Mutating a minibinder against a DUF1018 domain-containing protein

Target, a DUF1018 domain-containing protein: MISTRQLKILQSLLVRRFNDREARLAFLSSLVCRELGSSKELTEDEAFKVLDWLGYNYSNEAYFDSHSTQHLSILAKCHELGWVHEATPRIPDLQRLGRWLLSKKCPVQKPLKEMTSKEVSKVIGALEKIIEKRYEKK

Starting minibinder: MFEFFFEFFIEALGGDSEDLEDLLFKVFEKALRELRRAVKEKGGKDEEAQKAYKSIKKSMTRSFIAEFYFLKKILAQ

Structure prediction before any mutation:
Amino acid sequence: MISTRQLKILQSLLVRRFNDREARLAFLSSLVCRELGSSKELTEDEAFKVLDWLGYNYSNEAYFDSHSTQHLSILAKCHELGWVHEATPRIPDLQRLGRWLLSKKCPVQKPLKEMTSKEVSKVIGALEKIIEKRYEKK
Amino acid sequence: MFEFFFEFFIEALGGDSEDLEDLLFKVFEKALRELRRAVKEKGGKDEEAQKAYKSIKKSMTRSFIAEFYFLKKILAQ
Repeated sequence: MISTRQLKILQSLLVRRFNDREARLAFLSSLVCRELGSSKELTEDEAFKVLDWLGYNYSNEAYFDSHSTQHLSILAKCHELGWVHEATPRIPDLQRLGRWLLSKKCPVQKPLKEMTSKEVSKVIGALEKIIEKRYEKK
Repeated sequence: MFEFFFEFFIEALGGDSEDLEDLLFKVFEKALRELRRAVKEKGGKDEEAQKAYKSIKKSMTRSFIAEFYFLKKILAQ
């Protein structure tokens, strides 16, 4: 199901484009190829499809504090995961991190700069599990 | 034909594609509201009128999405 953070973003983007609820639902229903009675009926994957279509900048979720050692640890883990720009591999791909932060695979659905230290620690732990899984024997 | 109109409107708006995109959403929303109003004015509810409204709404929305997607691809080039 659509996450609370995805829903907030989607509703914010749609309010700019539509004043009419029926038009908004017709638009969403057509994009996901099924009838919707509410935006809350979207799945996580459908919500990403809609946000992608609307051109949402996922790096908005991944803006970080360069003075936070915890945030820098997250970026280092992105690098270890290969979440980097193809042309400049030393630079983490903030679009890919931002999209992951919105997904239910992330334990906290908030912009990185809005997370508490405890919440950031949960995100670090989740990324460590993904990295650990990569090193497991197949 | 629609490609010609889009190029004309982009030039008229000073080349700002975001203004054109917003205009297209407003035109679509207005068209849908007018369709809904016209159906209500037919004495509100004849089953055939509602069926026609639902069909036309679906067709208009599909067309809008296809045209808008095509515009976005052209402007991204």

All structures and binding changes described here are computational predictions, not laboratory measurements.

1. With E29N, predicted binding is weaker than for the starting design. The mutation replaces a negative charge on the binder's second helix with a neutral amide. Neither version settles into a reliable position on the target, so there are no contacts to explain the difference. The starting design remains the baseline.

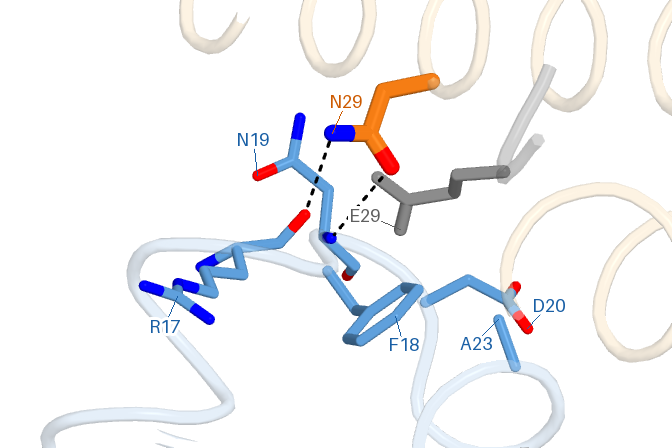
E29N near target Arg17, Phe18, Asn19 and Asp20, with the old side chain in gray, the new one in orange and target residues in blue. In every panel, a dashed line is a polar contact in that particular model; some don't hold up in repeat predictions, and the text doesn't count them.

2. E29N/K72R is expected to enhance affinity. A defined complex now appears. Asn29 hydrogen bonds to the backbone of target Arg17, Asn19 and Asp20 and rests against Phe18, while Arg72, on the binder's third helix, hydrogen bonds to the backbone of target Trp53. Only K72R separates this design from the previous one, so arginine makes the difference when Asn29 is present, perhaps because it reaches farther than lysine and offers more hydrogen bond donors. Both mutations enter the baseline.

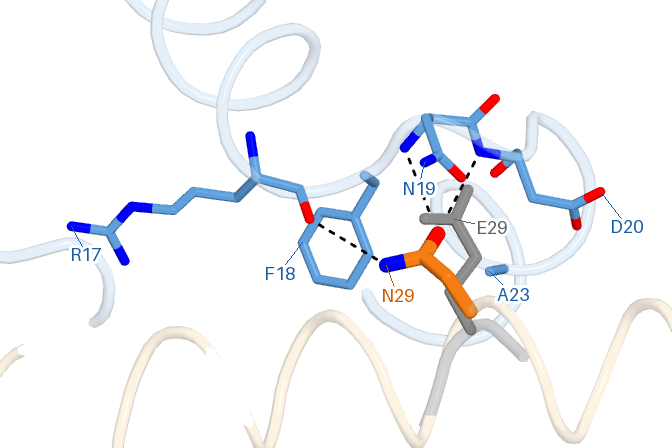
E29N beside target Arg17, Phe18, Asn19 and Asp20.

3. N29R/L32R is expected to be a much weaker binder. In the baseline, Asn29 fits against the backbone of the target's Phe18–Asp20 loop, and Leu32 lies against target Glu22 and Ala23. With two arginines, the model can no longer place the binder reliably. The nearby acidic residues might seem to invite positive charge, but these sites are probably too tight for such long side chains. Either mutation could be responsible.

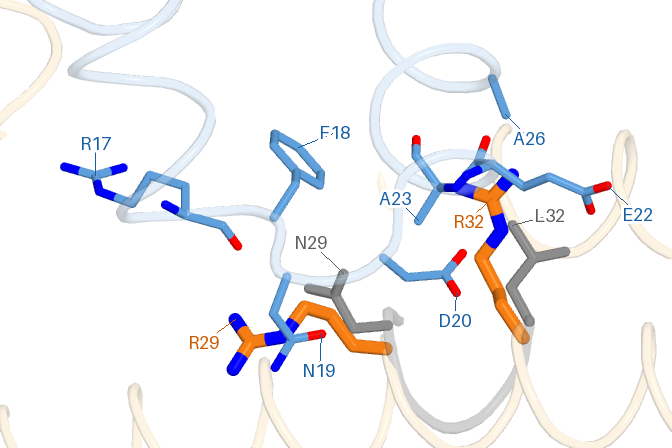
N29R/L32R laid onto the earlier pose, near target Phe18, Asp20, Glu22 and Ala23.

4. For F68I/R72Y, the predicted effect is strongly negative. Both original residues engage target Trp53, Phe68 through packing and Arg72 through its hydrogen bond to the backbone. The variant has no dependable binding mode. Disturbing two contacts with the same tryptophan plausibly frees this end of the third helix, though the pair does not reveal which change matters more.

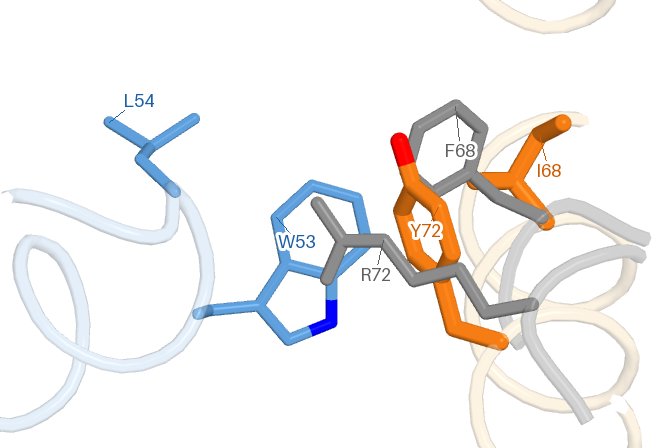
F68I/R72Y next to target Trp53 and Leu54.

5. F28Y/K57R underperforms in silico. Binder Phe28 sits against target Phe18 and Ala23, whereas Tyr28 keeps only Phe18. Arg57 retains the lysine's contact with target Ala26 and adds a salt bridge to Glu22. The third helix also picks up packing with target Phe27 and Leu31, but Asn29 loses its Phe18 contact and its hydrogen bond to Asp20, and Leu32 leaves Glu22. The losses around the target loop may outweigh the gains, so a new salt bridge is no guarantee of improvement.

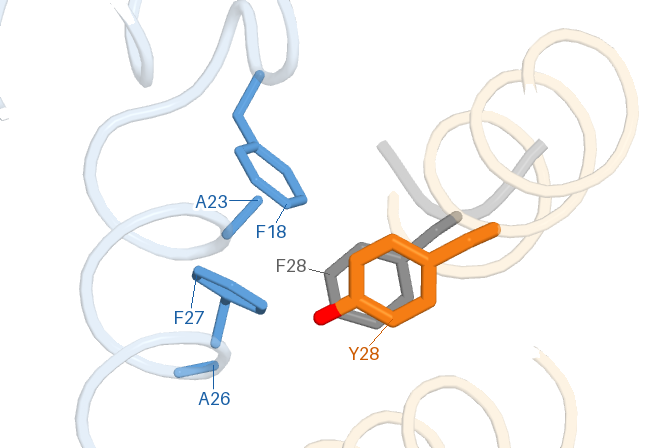
F28Y among target Phe18, Ala23, Ala26 and Phe27.

6. K58V is expected to reduce affinity. Binder Lys58 has no consistent contact with the target, yet the docking becomes uncertain with valine, so the contacts do not explain the result. One possibility is that valine, which branches close to the backbone and is a poorer helix former, unsettles the third helix.

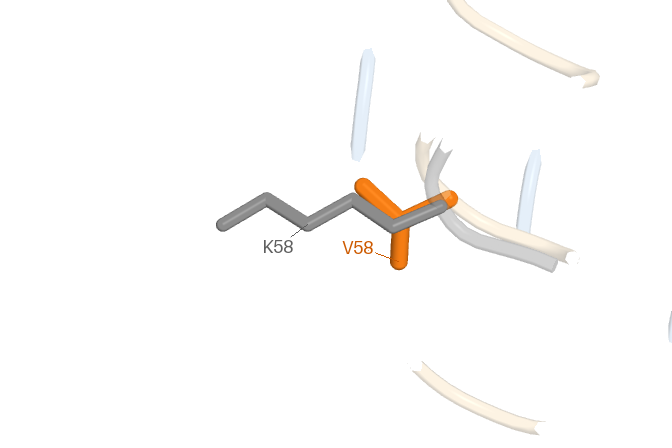
K58V laid onto the earlier pose, with no target residue close enough to be drawn.

7. Predicted binding is far weaker with I65V. Binder Ile65 nestles against Phe27 and Ser30 on a target helix, and the valine variant cannot be placed with confidence. Only one methylene group is removed and the side chain stays hydrophobic, which suggests that this site needs the full reach of isoleucine.

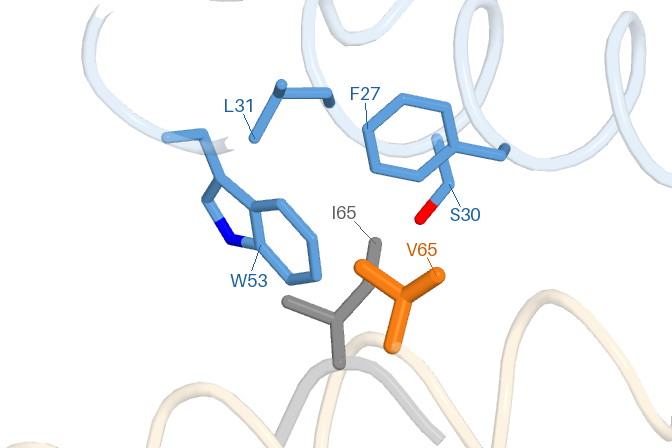
I65V facing target Phe27, Ser30, Leu31 and Trp53.

8. F25Y/I65N underperforms badly in silico. In the baseline, Phe25 contacts target Arg17, Phe18 and Trp53, and Ile65 covers Phe27 and Ser30. The variant has no well-defined complex. Both mutations put polar groups into a largely hydrophobic patch, where they would probably give up water without finding good partners. Given the valine result, Asn65 could be enough to account for the drop, so the effect of Tyr25 is unresolved.

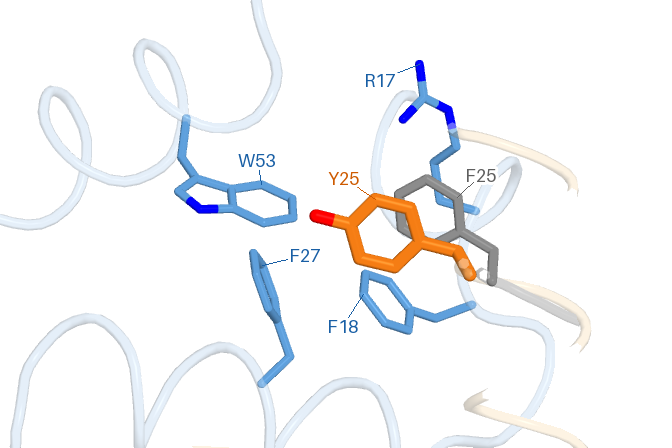
F25Y laid onto the earlier pose, among target Arg17, Phe18, Phe27 and Trp53.

9. The predicted effect of R36M/Y53E is negative. Binder Arg36 forms salt bridges with target Asp20 and Glu22, and binder Tyr53 hydrogen bonds to the same Glu22. After the change, the binder's placement is unclear. Methionine cannot form those salt bridges, and glutamate brings negative charge toward an already acidic patch, so both are plausible contributors.

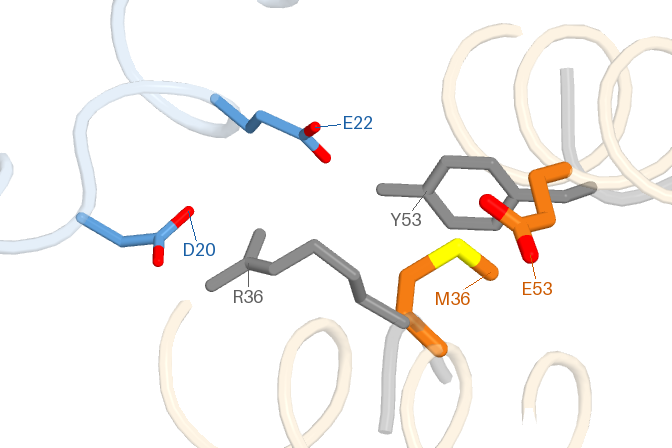
R36M/Y53E laid onto the earlier pose, beside target Asp20 and Glu22.

10. N29D/F68L is expected to be a stronger binder. Asp29 keeps the backbone hydrogen bonds to target Asn19 and Asp20 but drops the one to Arg17. A carboxylate is a good acceptor for backbone NH groups, although here it sits close to the like charge of Asp20. Leu68 contacts target Trp53 as the phenylalanine did. Elsewhere, binder Glu21 gains a salt bridge to Arg17, and Phe25 and Phe64 reach target Phe27, while Leu32 loses Glu22, Arg33 loses its hydrogen bond to Asn19, and Phe64 leaves Phe18. The gain may come from this overall reseating and cannot be assigned to one mutation. Both are carried into the baseline.

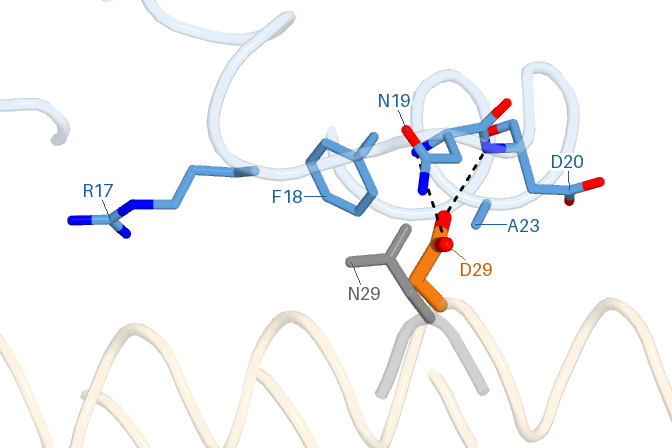
N29D against target Arg17, Phe18, Asn19 and Asp20.

11. R72Y is expected to reduce affinity sharply. Binder Arg72 both lies along target Trp53 and hydrogen bonds to its backbone, and with tyrosine the model finds no convincing arrangement. An aromatic ring might look like a natural partner for tryptophan, but it apparently cannot replace a flexible, charged hydrogen bond donor. This mutation alone could also explain design 4.

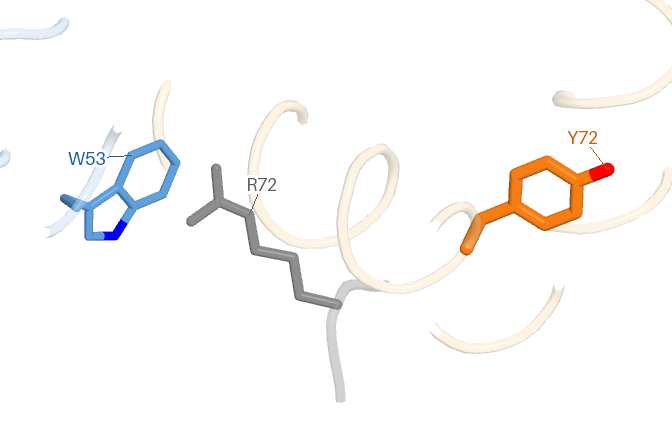
R72Y laid onto the earlier pose, next to target Trp53.

12. With F25L/R72S, predicted binding is much weaker. By now, binder Phe25 contacts target Arg17, Phe18, Phe27 and Trp53, while Arg72 holds the Trp53 backbone. The variant loses its defined pose. Leucine offers less surface to the aromatic cluster, and serine is probably too short to make arginine's hydrogen bond. Their separate costs are unknown.

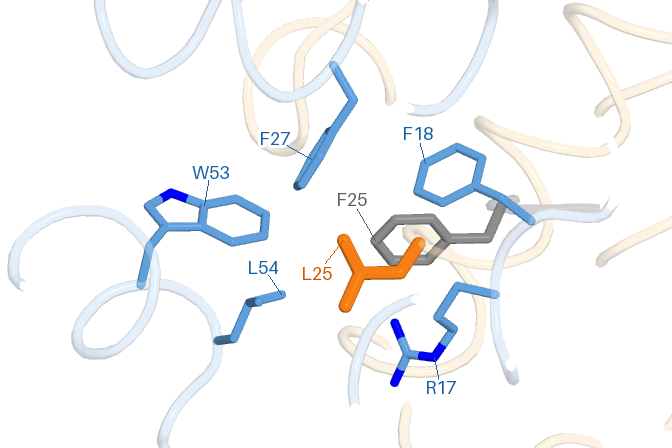
F25L laid onto the earlier pose, among target Arg17, Phe18, Phe27 and Trp53.

13. E18D/R72Y falls far behind the baseline in silico. Binder Glu18 only grazes target Arg16 and Arg17, whereas Arg72 makes the Trp53 contacts already described. Again, no reliable complex emerges. Since R72Y does this by itself, all that can be said of the shorter acid at position 18 is that it does not rescue the design.

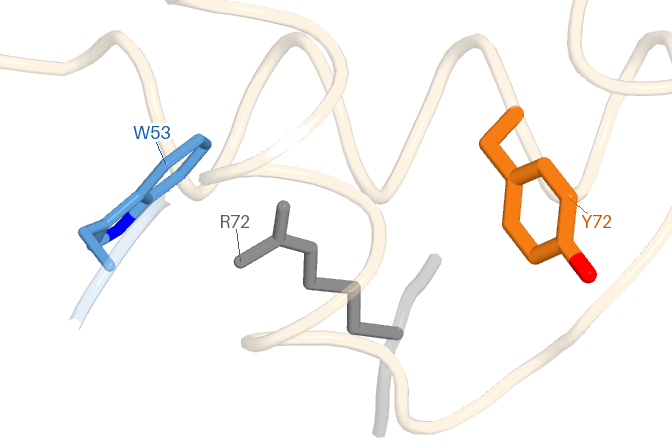
R72Y laid onto the earlier pose, beside target Trp53.

14. L32I has a positive predicted effect. Leu32 contacts only target Ala23 in the baseline, and Ile32 touches both Ala23 and Glu22. The close approach between binder Asp29 and target Asp20 also disappears. Moving the side chain's branch point may improve the local fit and ease that repulsion without changing size or hydrophobicity. Ile32 joins the baseline.

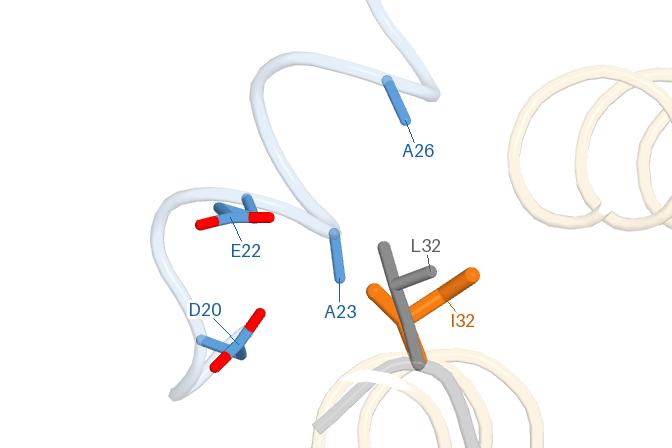
L32I near target Asp20, Glu22, Ala23 and Ala26.

15. Y69E outperforms the baseline in silico. Tyr69 has no persistent target contact, but Glu69 lies against target Trp53 and hydrogen bonds to it, plausibly by accepting the indole NH. Binder Phe25 also regains contact with Trp53, while Ile32 slips away from Glu22. The likely benefit is that a previously idle position now helps hold the tryptophan. This design becomes the baseline.

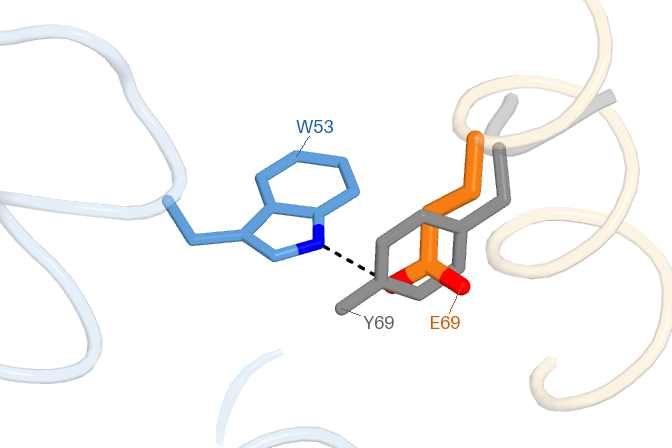
Y69E next to target Trp53.

16. E21I is expected to be a weaker binder. Binder Glu21 forms a salt bridge with target Arg17, and isoleucine makes only a glancing contact there. Binder Glu18 takes over the salt bridge, but Arg33 loses contact with target Asp20. The compensation seems incomplete, suggesting that this basic edge of the target prefers an acid at position 21.

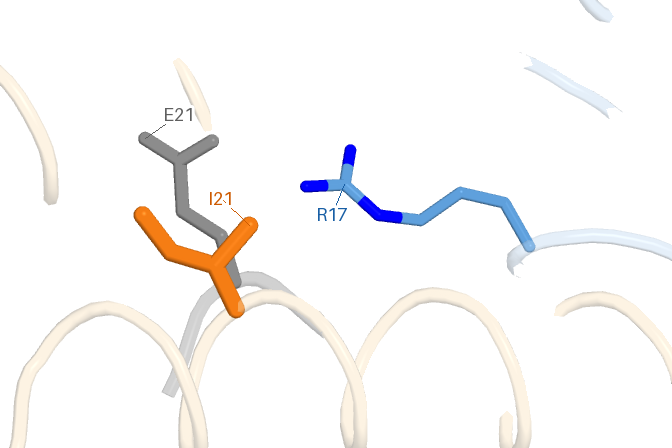
E21I facing target Arg17.

17. For K26D/T61A, predicted binding is much weaker. In the baseline, binder Lys26 just brushes target Arg16 and Arg17, and Thr61 rests against target Ala26. Neither replacement makes a steady contact, and the binder shifts, losing its Asp22 salt bridge to target Arg16 and its Phe25 contact with Phe27. Alanine may leave a gap, or the charge reversal may disturb the binder's already acidic second helix, but the two effects cannot be separated.

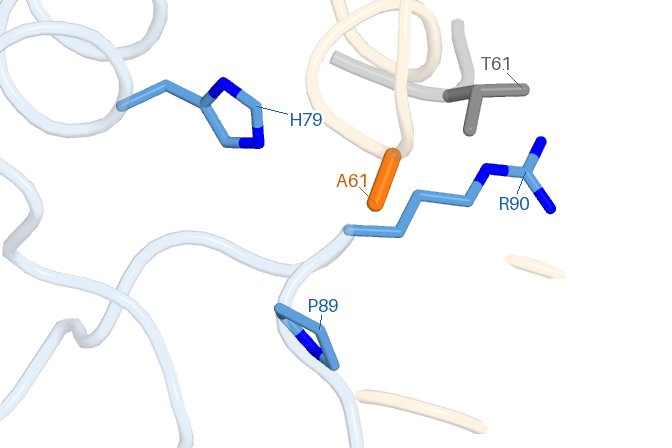
T61A near target His79, Pro89 and Arg90, with the old binder laid onto the new pose.

The best design overall is design 15, which carries E29D/L32I/F68L/Y69E/K72R. It has a confidently modelled interface and is expected to be a far stronger binder than the start.

Final sequence: MFEFFFEFFIEALGGDSEDLEDLLFKVFDKAIRELRRAVKEKGGKDEEAQKAYKSIKKSMTRSFIAELEFLRKILAQ

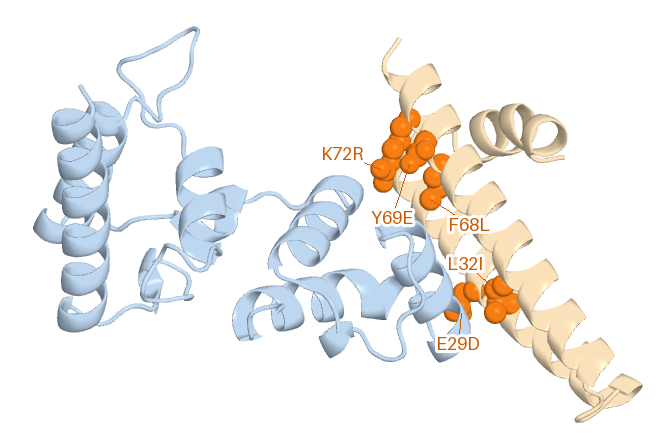
The final complex, with the target in pale blue, the binder in pale orange and the side chains that differ from the start as orange spheres.

For this target, the predictions favor a hydrophobic center with matched polar groups around it. Binder Phe25, Phe28, Phe64, Ile65 and Leu68 cover the patch formed by target Phe18, Phe27, Leu31 and Trp53, with Ile32 and Thr61 against Ala23 and Ala26. Target Trp53 is further held by an acceptor at binder position 69 and an arginine at 72.

Around the center, the models favor a short hydrogen bonding residue, aspartate in the best design, at position 29 against the target's loop backbone. Acidic binder residues at 21 and 22 meet target Arg16 and Arg17, while binder Arg36, Tyr53 and Lys57 complement the acidic patch of Asp20 and Glu22.

The clearest things to avoid, each predicted from a single mutation, are shortening Ile65, replacing Arg72 with tyrosine, making Glu21 hydrophobic and putting valine at 58. Paired mutations also argue against long charged side chains at 29 and 32, polar groups in the hydrophobic center, and removing the partners of the target's acidic patch.